Reading the interface between a minibinder and a peptidase A2 domain-containing protein

The starting design is a 65-residue minibinder that sets two helices, a strand and nearby loops against its target, a peptidase A2 domain-containing protein. The target sequence may represent just one domain of that protein.

Target sequence: MILFRYKKEEGESGSIVKRPVADVFLKSIDGPWIEFHPYIDSGADLTMIPLSLGKLLGFKKRDGKIKRIGGISGSAPVIFVRGQIKIGDYQFSIRLAWCQTENVPPLLGRADIFDQFDIIFKQTEELILFEKRKLKQA

Starting binder: VSIRLTVDPRRREMRLDLDERSAAILRRILNISGESRTIVFYVPAATEREAERFVRRLARVLREQ

The predicted pose of the binder on its target:
């Protein structure tokens, strides 16, 4: 069982809001695992990273074509890439939307992740639980 | 951009001490809370060469900000 904590932030209204955040790692090309702290977003199809984080990971614009993707933040220009993520002790390949702008929040989306874990949001306790799903044979 | 690199093979860590502006940028990129100028990466098989290559990439990204 993996535990994450809500992050308290100033919202658009000026009030403090509690946002669910994960602490995860993405593998950089020929380099270290990079810890980053995306918002956990069941409304996002794909995990999304801003431009500078993708550059830091070693992604290049030639790694794909720019496409437009809709989501929480509206339409964004992205390049689709694959990366290695570590969540707790679990390491696996995921699809990433590498946003070509800086003005996007880092998001942990559904693809390749939500089939691996049951995710429990305990907002009153300011905790999020990731419970690894066990494969069942037919 | 000022980056001081320390590699700890026993802890499998790469420790970066950055100037304040660079640290603020990196905290924003990674969505890190707080004001620490030291950022630690988990590096399960880092060599000094790999760490130095990553630091050069990081410095370039930070300068583009």
């Amino acid at each position: 069982m993996i535990l994450f904590r809500y992050k308290k932030e100033e919202g658009e209204s000026g009030s403090i809001v509690k946002r669910p955040v994960a602490d995860v790692f993405l593998k950089s090309i020929d380099g270290p695992w990079i810890e980053f702290h995306p918002y956990i977003d069941s409304g996002a199809d794909l995990t999304m990273i801003p431009l500078s984080l993708g550059k830091l990971l070693g992604f290049k614009k030639r790694d794909g074509k720019i496409k437009r993707i809709g989501g929480i933040s509206g339409s964004a220009p992205v390049i689709f890439v694959r990366g290695q993520i570590k969540i707790g002790d679990y390491q696996f390949s995921i699809r990433l939307a590498w946003c070509q702008t800086e003005n996007v929040p880092p998001l942990l989306g559904r693809a390749d992740i939500f089939d691996q874990f049951d995710i429990i949001f305990k907002q009153t306790e300011e905790l999020i639980l990731f419970e690894k799903r066990k494969l069942k044979q037919a | 951009v000022s980056i001081r690199l320390t590699v700890d093979p026993r802890r499998r860590e790469m420790r970066l001490d950055l100037d304040e502006r660079s640290a603020a940028i990196l905290r924003r990129i990674l969505n890190i809370s707080g004001e620490s100028r030291t950022i630690v990466f988990y590096v399960p098989a880092a060599t000094e060469r790999e760490a130095e290559r990553f630091v050069r990439r990081l410095a370039r990204v930070l300068r583009e900000q």

Every structure and every effect on binding described here comes from computation, not from experiment.

Backbone hydrogen bonds join binder Y42 to target W33 and binder L30 to target H37. Between them, binder F41 and F54 cover target P32 and I34. The binder's second helix runs past target S52, K55 and L56, while its loop residue N31 nestles among target H37, Y39 and P106. Each round makes substitutions in the baseline, meaning the best design so far.

In round 1, L30N/R57W in the binder is expected to lower affinity for the target sharply. Binder L30 normally lies against target I34 and F36, and binder R57 hydrogen bonds to the backbone of target I29 and L56. The variant cannot be placed reliably, so its contacts are unknown. A polar side chain on a greasy patch or a bulky indole could each do harm, but the pair does not separate them.

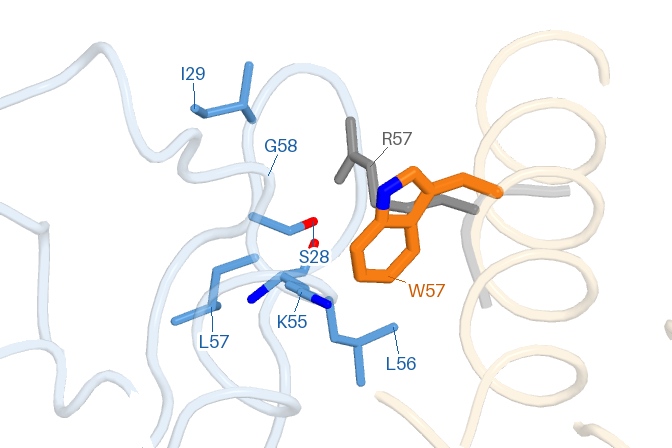
R57W, with the variant overlaid on the earlier pose, shows the old side chain in gray, the new one in orange, and target residues including I29, L56 and G58 in blue. In every panel, a dashed line is a polar contact in that particular model; the description keeps to bonds found in a majority of the models.

For round 2, swap in I29N/L30I and the binder is predicted to bind much like the baseline. Binder N29 still touches target S52 and L53, adding P50 and a hydrogen bond to the L53 backbone. Binder I30 keeps the backbone bond to target H37 but leaves I34 and F36. Gains and losses here and elsewhere may cancel, and neither substitution is kept.

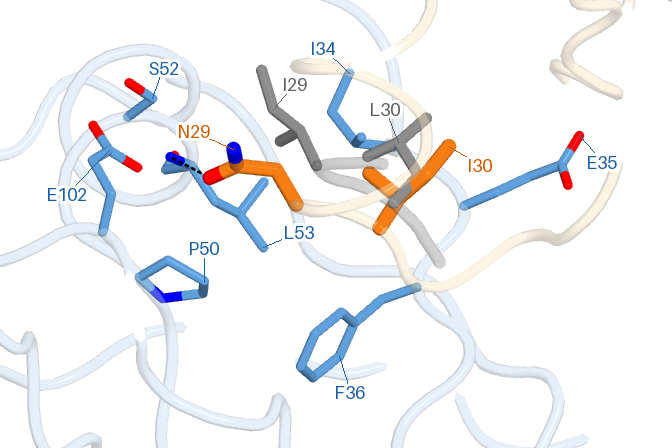
I29N/L30I is shown with target I34, F36, P50, S52 and L53.

The predicted consequence of L30P in round 3 is greatly weakened binding. No dependable bound arrangement emerges. Proline lacks an amide hydrogen and restricts the backbone, so it plausibly distorts the end of the first helix, where leucine bonds to target H37.

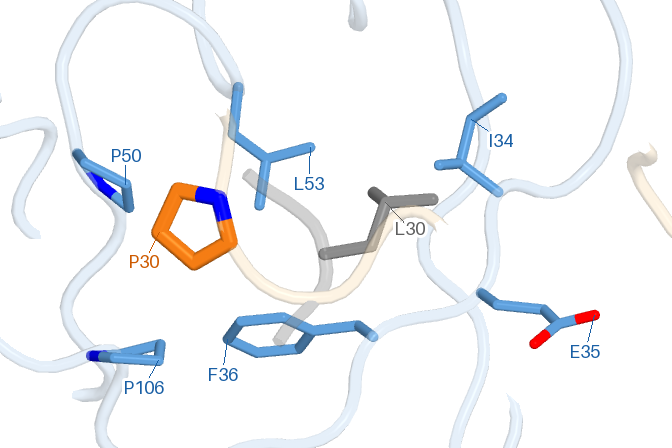
L30P is shown near target I34, F36 and L53.

My read on V61G, round 4, is a predicted loss in affinity. Valine rests against target S52 and K55, whereas glycine makes no lasting contact, and binder L30 also slips off target F36. Lost packing and glycine's poor support for a helix could both contribute.

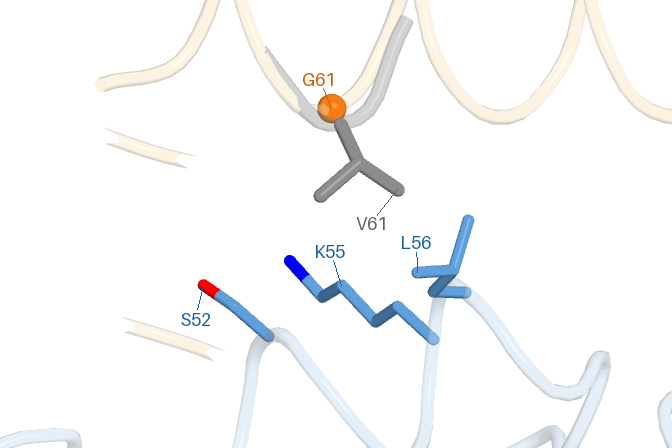
V61G is shown beside target S52, K55 and L56.

In round 5, F54M/V61Q is expected to lower affinity substantially. Binder M54 retains target P32 and L56 but misses I34, which the phenyl ring reaches. Binder Q61 adds hydrogen bonds to the backbone of target S52 and L56, while binder L30 loses target F36. The new polar bonds apparently cannot repay the lost hydrophobic packing, though neither substitution can be blamed alone.

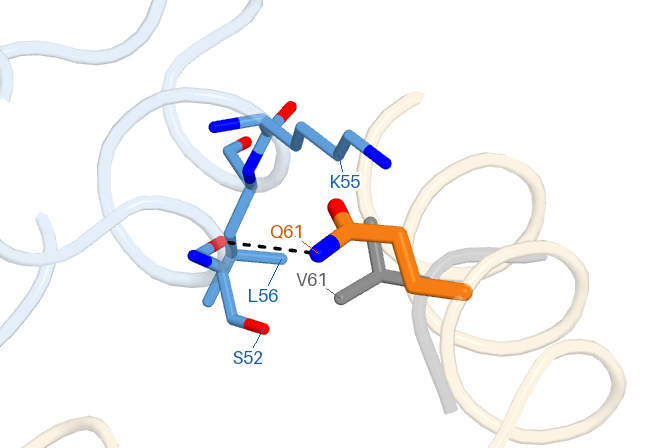
V61Q is shown beside target S52, K55 and L56.

Swap in R57L for round 6 and the modelled binding stays about level with the baseline. Leucine still leans on target L56 but gives up arginine's hydrogen bonds to the target backbone. Those bonds seem dispensable, although a new one from binder Q65 to target E102 may compensate. Arginine stays.

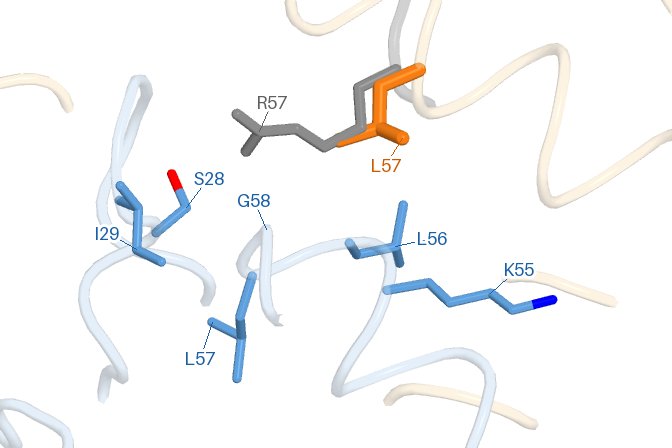
R57L is shown with target I29, L56 and G58.

Round 7 brings F54Y/L58Y, and the computed consequence is weakened binding. Binder Y54 contacts target G31 and P32, abandoning I34 and L56. Binder Y58 reaches target I34 as well as the L56 that leucine touches. Added bulk and hydroxyl groups may fit this nonpolar patch less well, but the two effects cannot be untangled.

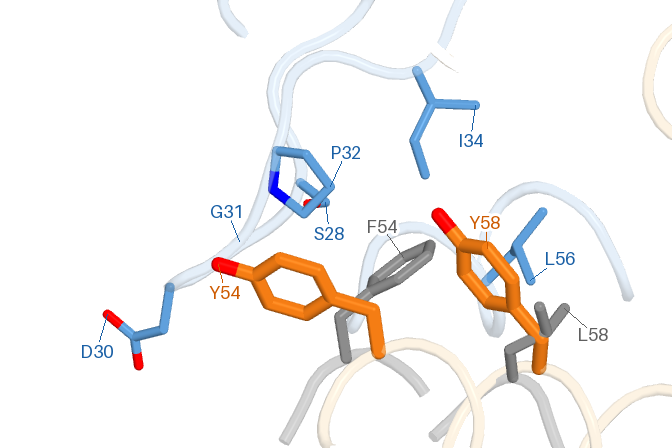
F54Y/L58Y is shown with target G31, P32, I34 and L56.

In round 8, my read on R53M is probably no real difference in predicted affinity. Arginine and methionine both only graze target D30, suggesting that the positive charge contributes little here. The baseline is unchanged.

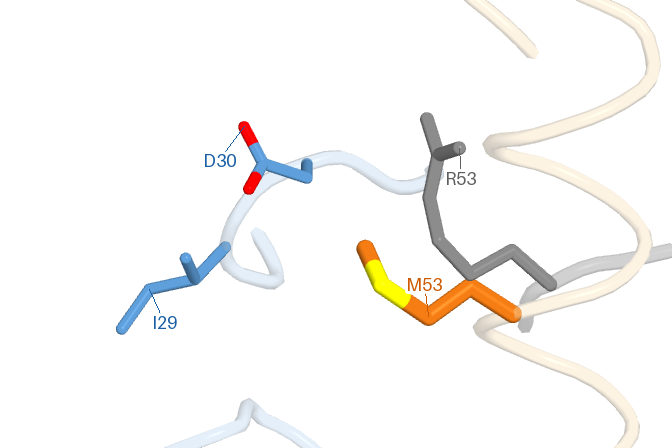
R53M is shown near target I29 and D30.

Q65N, in round 9, is expected to leave affinity intact. The shorter amide hydrogen bonds to target S52 just as glutamine does, so either length seems to serve at the binder's terminus. Glutamine is retained.

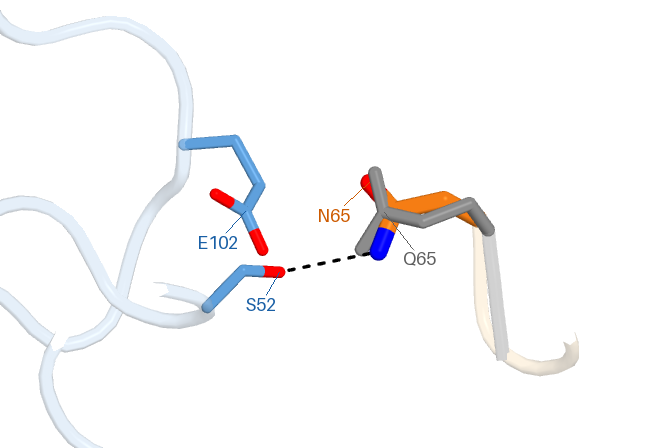
Q65N is shown with target S52 and E102.

With R53P/R57L swapped in for round 10, the binder is predicted to bind about as well as the baseline. Binder P53 loses the faint contact with target D30, and binder L57 again holds target L56 without hydrogen bonds. Proline often disrupts helices, and the contacts do not explain its tolerance here. The starting design remains the baseline.

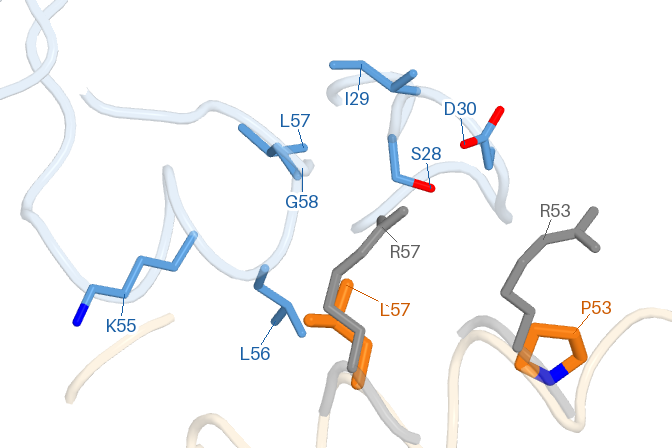
R53P/R57L is shown with target I29, D30 and L56.

The predicted consequence of I32A in round 11 is strengthened binding. Isoleucine presses against target H37, while alanine hardly reaches it, and binder V61 also loses target S52. Reduced contact does not explain a gain, though a smaller side chain might let the loop settle more comfortably. I32A joins the baseline.

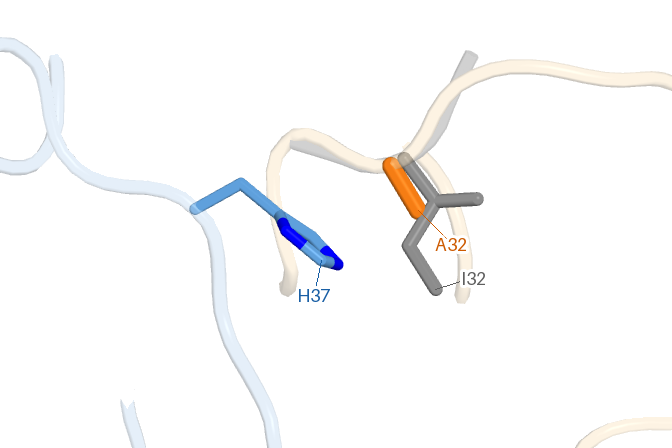
I32A is shown next to target H37.

My read on N31G in round 12 is a loss in computed affinity. Asparagine hydrogen bonds to the backbone of target H37 and fits against H37, Y39 and P106. Glycine keeps only a trace of the H37 contact, and binder L30 and R57 lose packing too. An emptied site and a floppier loop are likely causes.

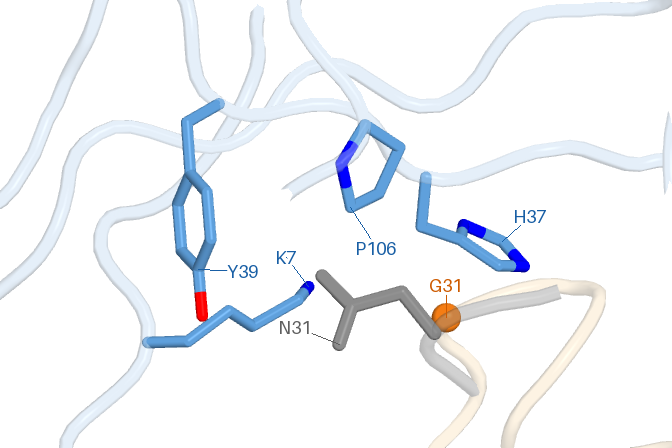
N31G is shown among target K7, H37, Y39 and P106.

In round 13, N31L is expected to lower affinity. Leucine touches only target P106, and neighbouring binder L30 loses both target F36 and its backbone bond to H37. Taken with glycine, this suggests that the site needs asparagine's shape and hydrogen bonding, which bulk alone cannot supply.

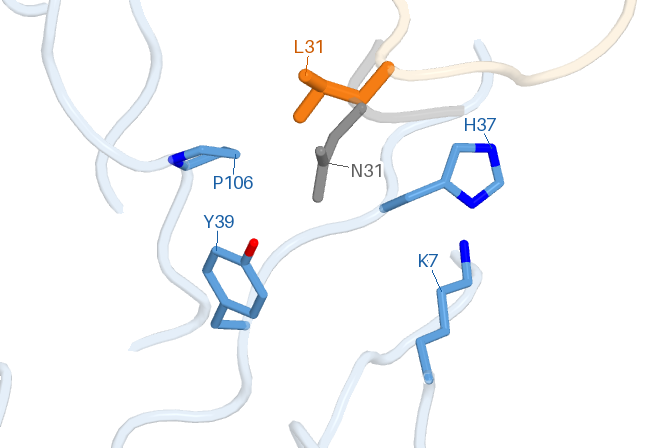
N31L is shown among target K7, H37, Y39 and P106.

Swap in E50Q for round 14 and predicted binding ends up much the same. Glutamate sits against target D30, while glutamine merely brushes it. Removing one of two neighbouring negative charges brings no evident benefit, so any repulsion is probably small. Glutamate stays.

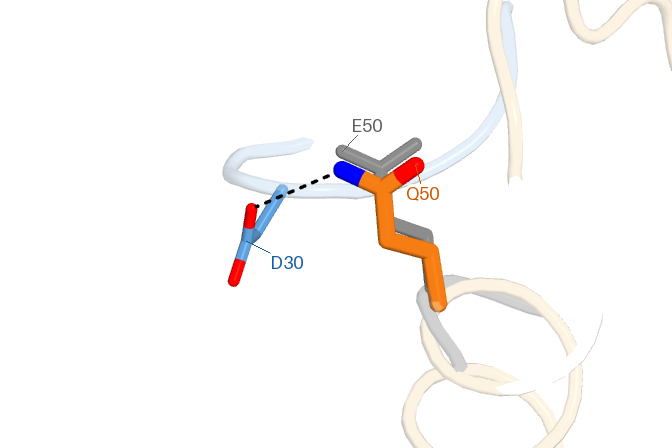
E50Q is shown next to target D30.

For E64Q in round 15, the modelled consequence is preserved binding. The salt bridge to target K55 becomes a hydrogen bond, implying that a neutral polar partner is enough for this lysine. The substitution is not carried forward.

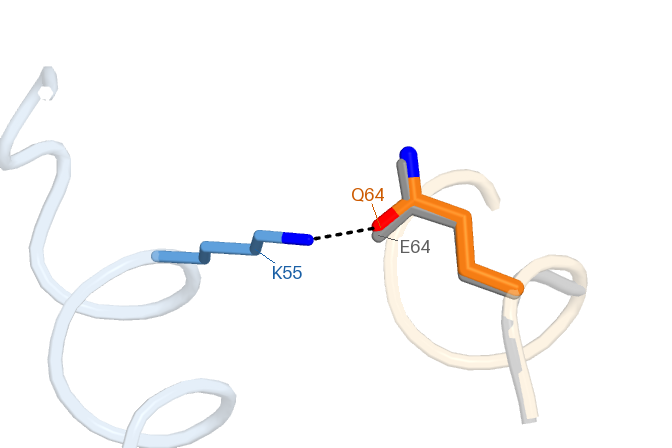
E64Q is shown next to target K55.

In round 16, I read M14Y/I29Y as a large predicted loss in affinity. Binder Y14 loses methionine's contact with target P32. Binder Y29 gains a hydrogen bond to target S52 but gives up isoleucine's contact with L53, and binder L30 leaves target F36. The rigid rings seem poorly suited to spots that aliphatic chains fill.

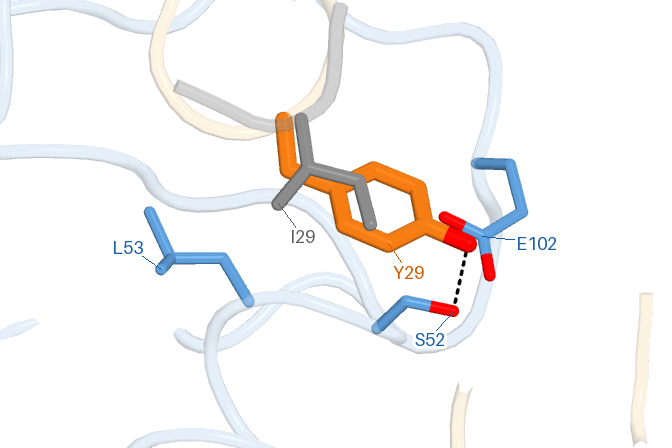
I29Y, one of the paired substitutions, is shown with target S52, L53 and E102.

I29Y alone, in round 17, is expected to lower affinity. Tyrosine again trades packing against target L53 for a hydrogen bond to S52. The drop is smaller than with the pair, suggesting that M14Y adds harm of its own. Since asparagine keeps target L53 in round 2, reaching that residue may matter more than being strictly nonpolar.

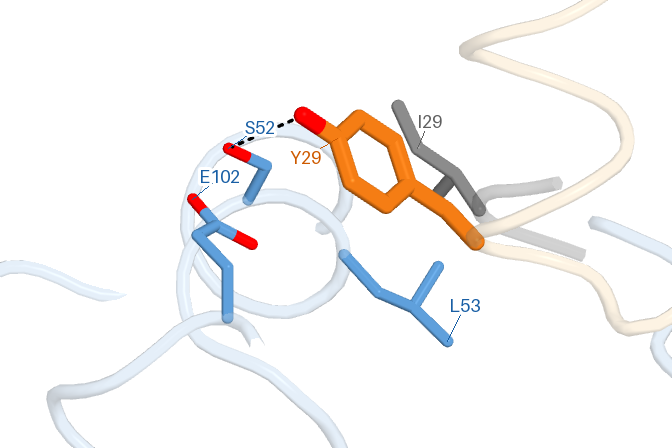
I29Y is shown with target S52, L53 and E102.

Swap in V43M/P44S for round 18 and the design ends up a stronger binder by prediction. Binder V43 and P44 lie against target P32 and W33 respectively, whereas M43 only skims target P32, and S44 target K27 and W33. These lighter contacts do not account for the gain. The loop may relax beside the paired strand, but neither substitution earns separate credit. Both are kept.

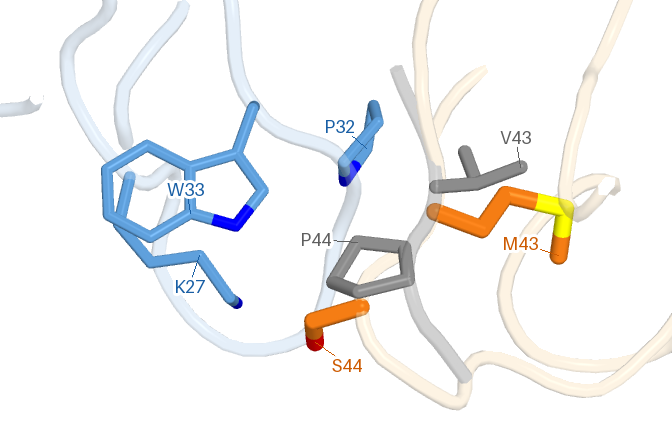
V43M/P44S is shown with target K27, P32 and W33.

The best design overall carries I32A/V43M/P44S and is predicted to bind far better than the start.

Final binder: VSIRLTVDPRRREMRLDLDERSAAILRRILNASGESRTIVFYMSAATEREAERFVRRLARVLREQ

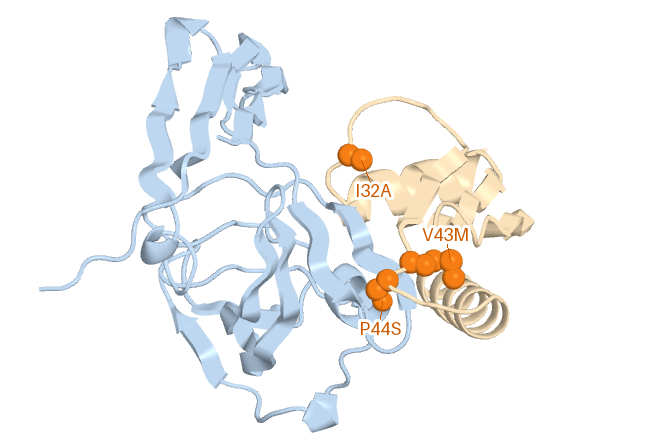
The whole final complex shows the target in pale blue and the binder in pale orange, with the side chains changed by I32A/V43M/P44S as orange spheres.

The predictions favor a binder that keeps its backbone bonds from Y42 to target W33 and from L30 to target H37, with asparagine at binder position 31. They favor hydrophobic cover for target P32, I34 and L56, supplied by binder M14, F41, F54 and L58, along with valine at 61 and a modestly sized side chain at 29 that reaches target L53. In the binder's loops, they prefer alanine at 32 and the combination of methionine and serine at 43 and 44.

Binder positions 50, 53, 57, 64 and 65 look more forgiving, each accepting a neutral replacement. The predictions argue against proline at 30, glycine or leucine at 31, glycine at 61 and tyrosine at 29, and against the pairs L30N/R57W, F54M/V61Q, F54Y/L58Y and M14Y/I29Y. On this modelled surface, an added hydrogen bond is no dependable substitute for well-fitted hydrophobic packing.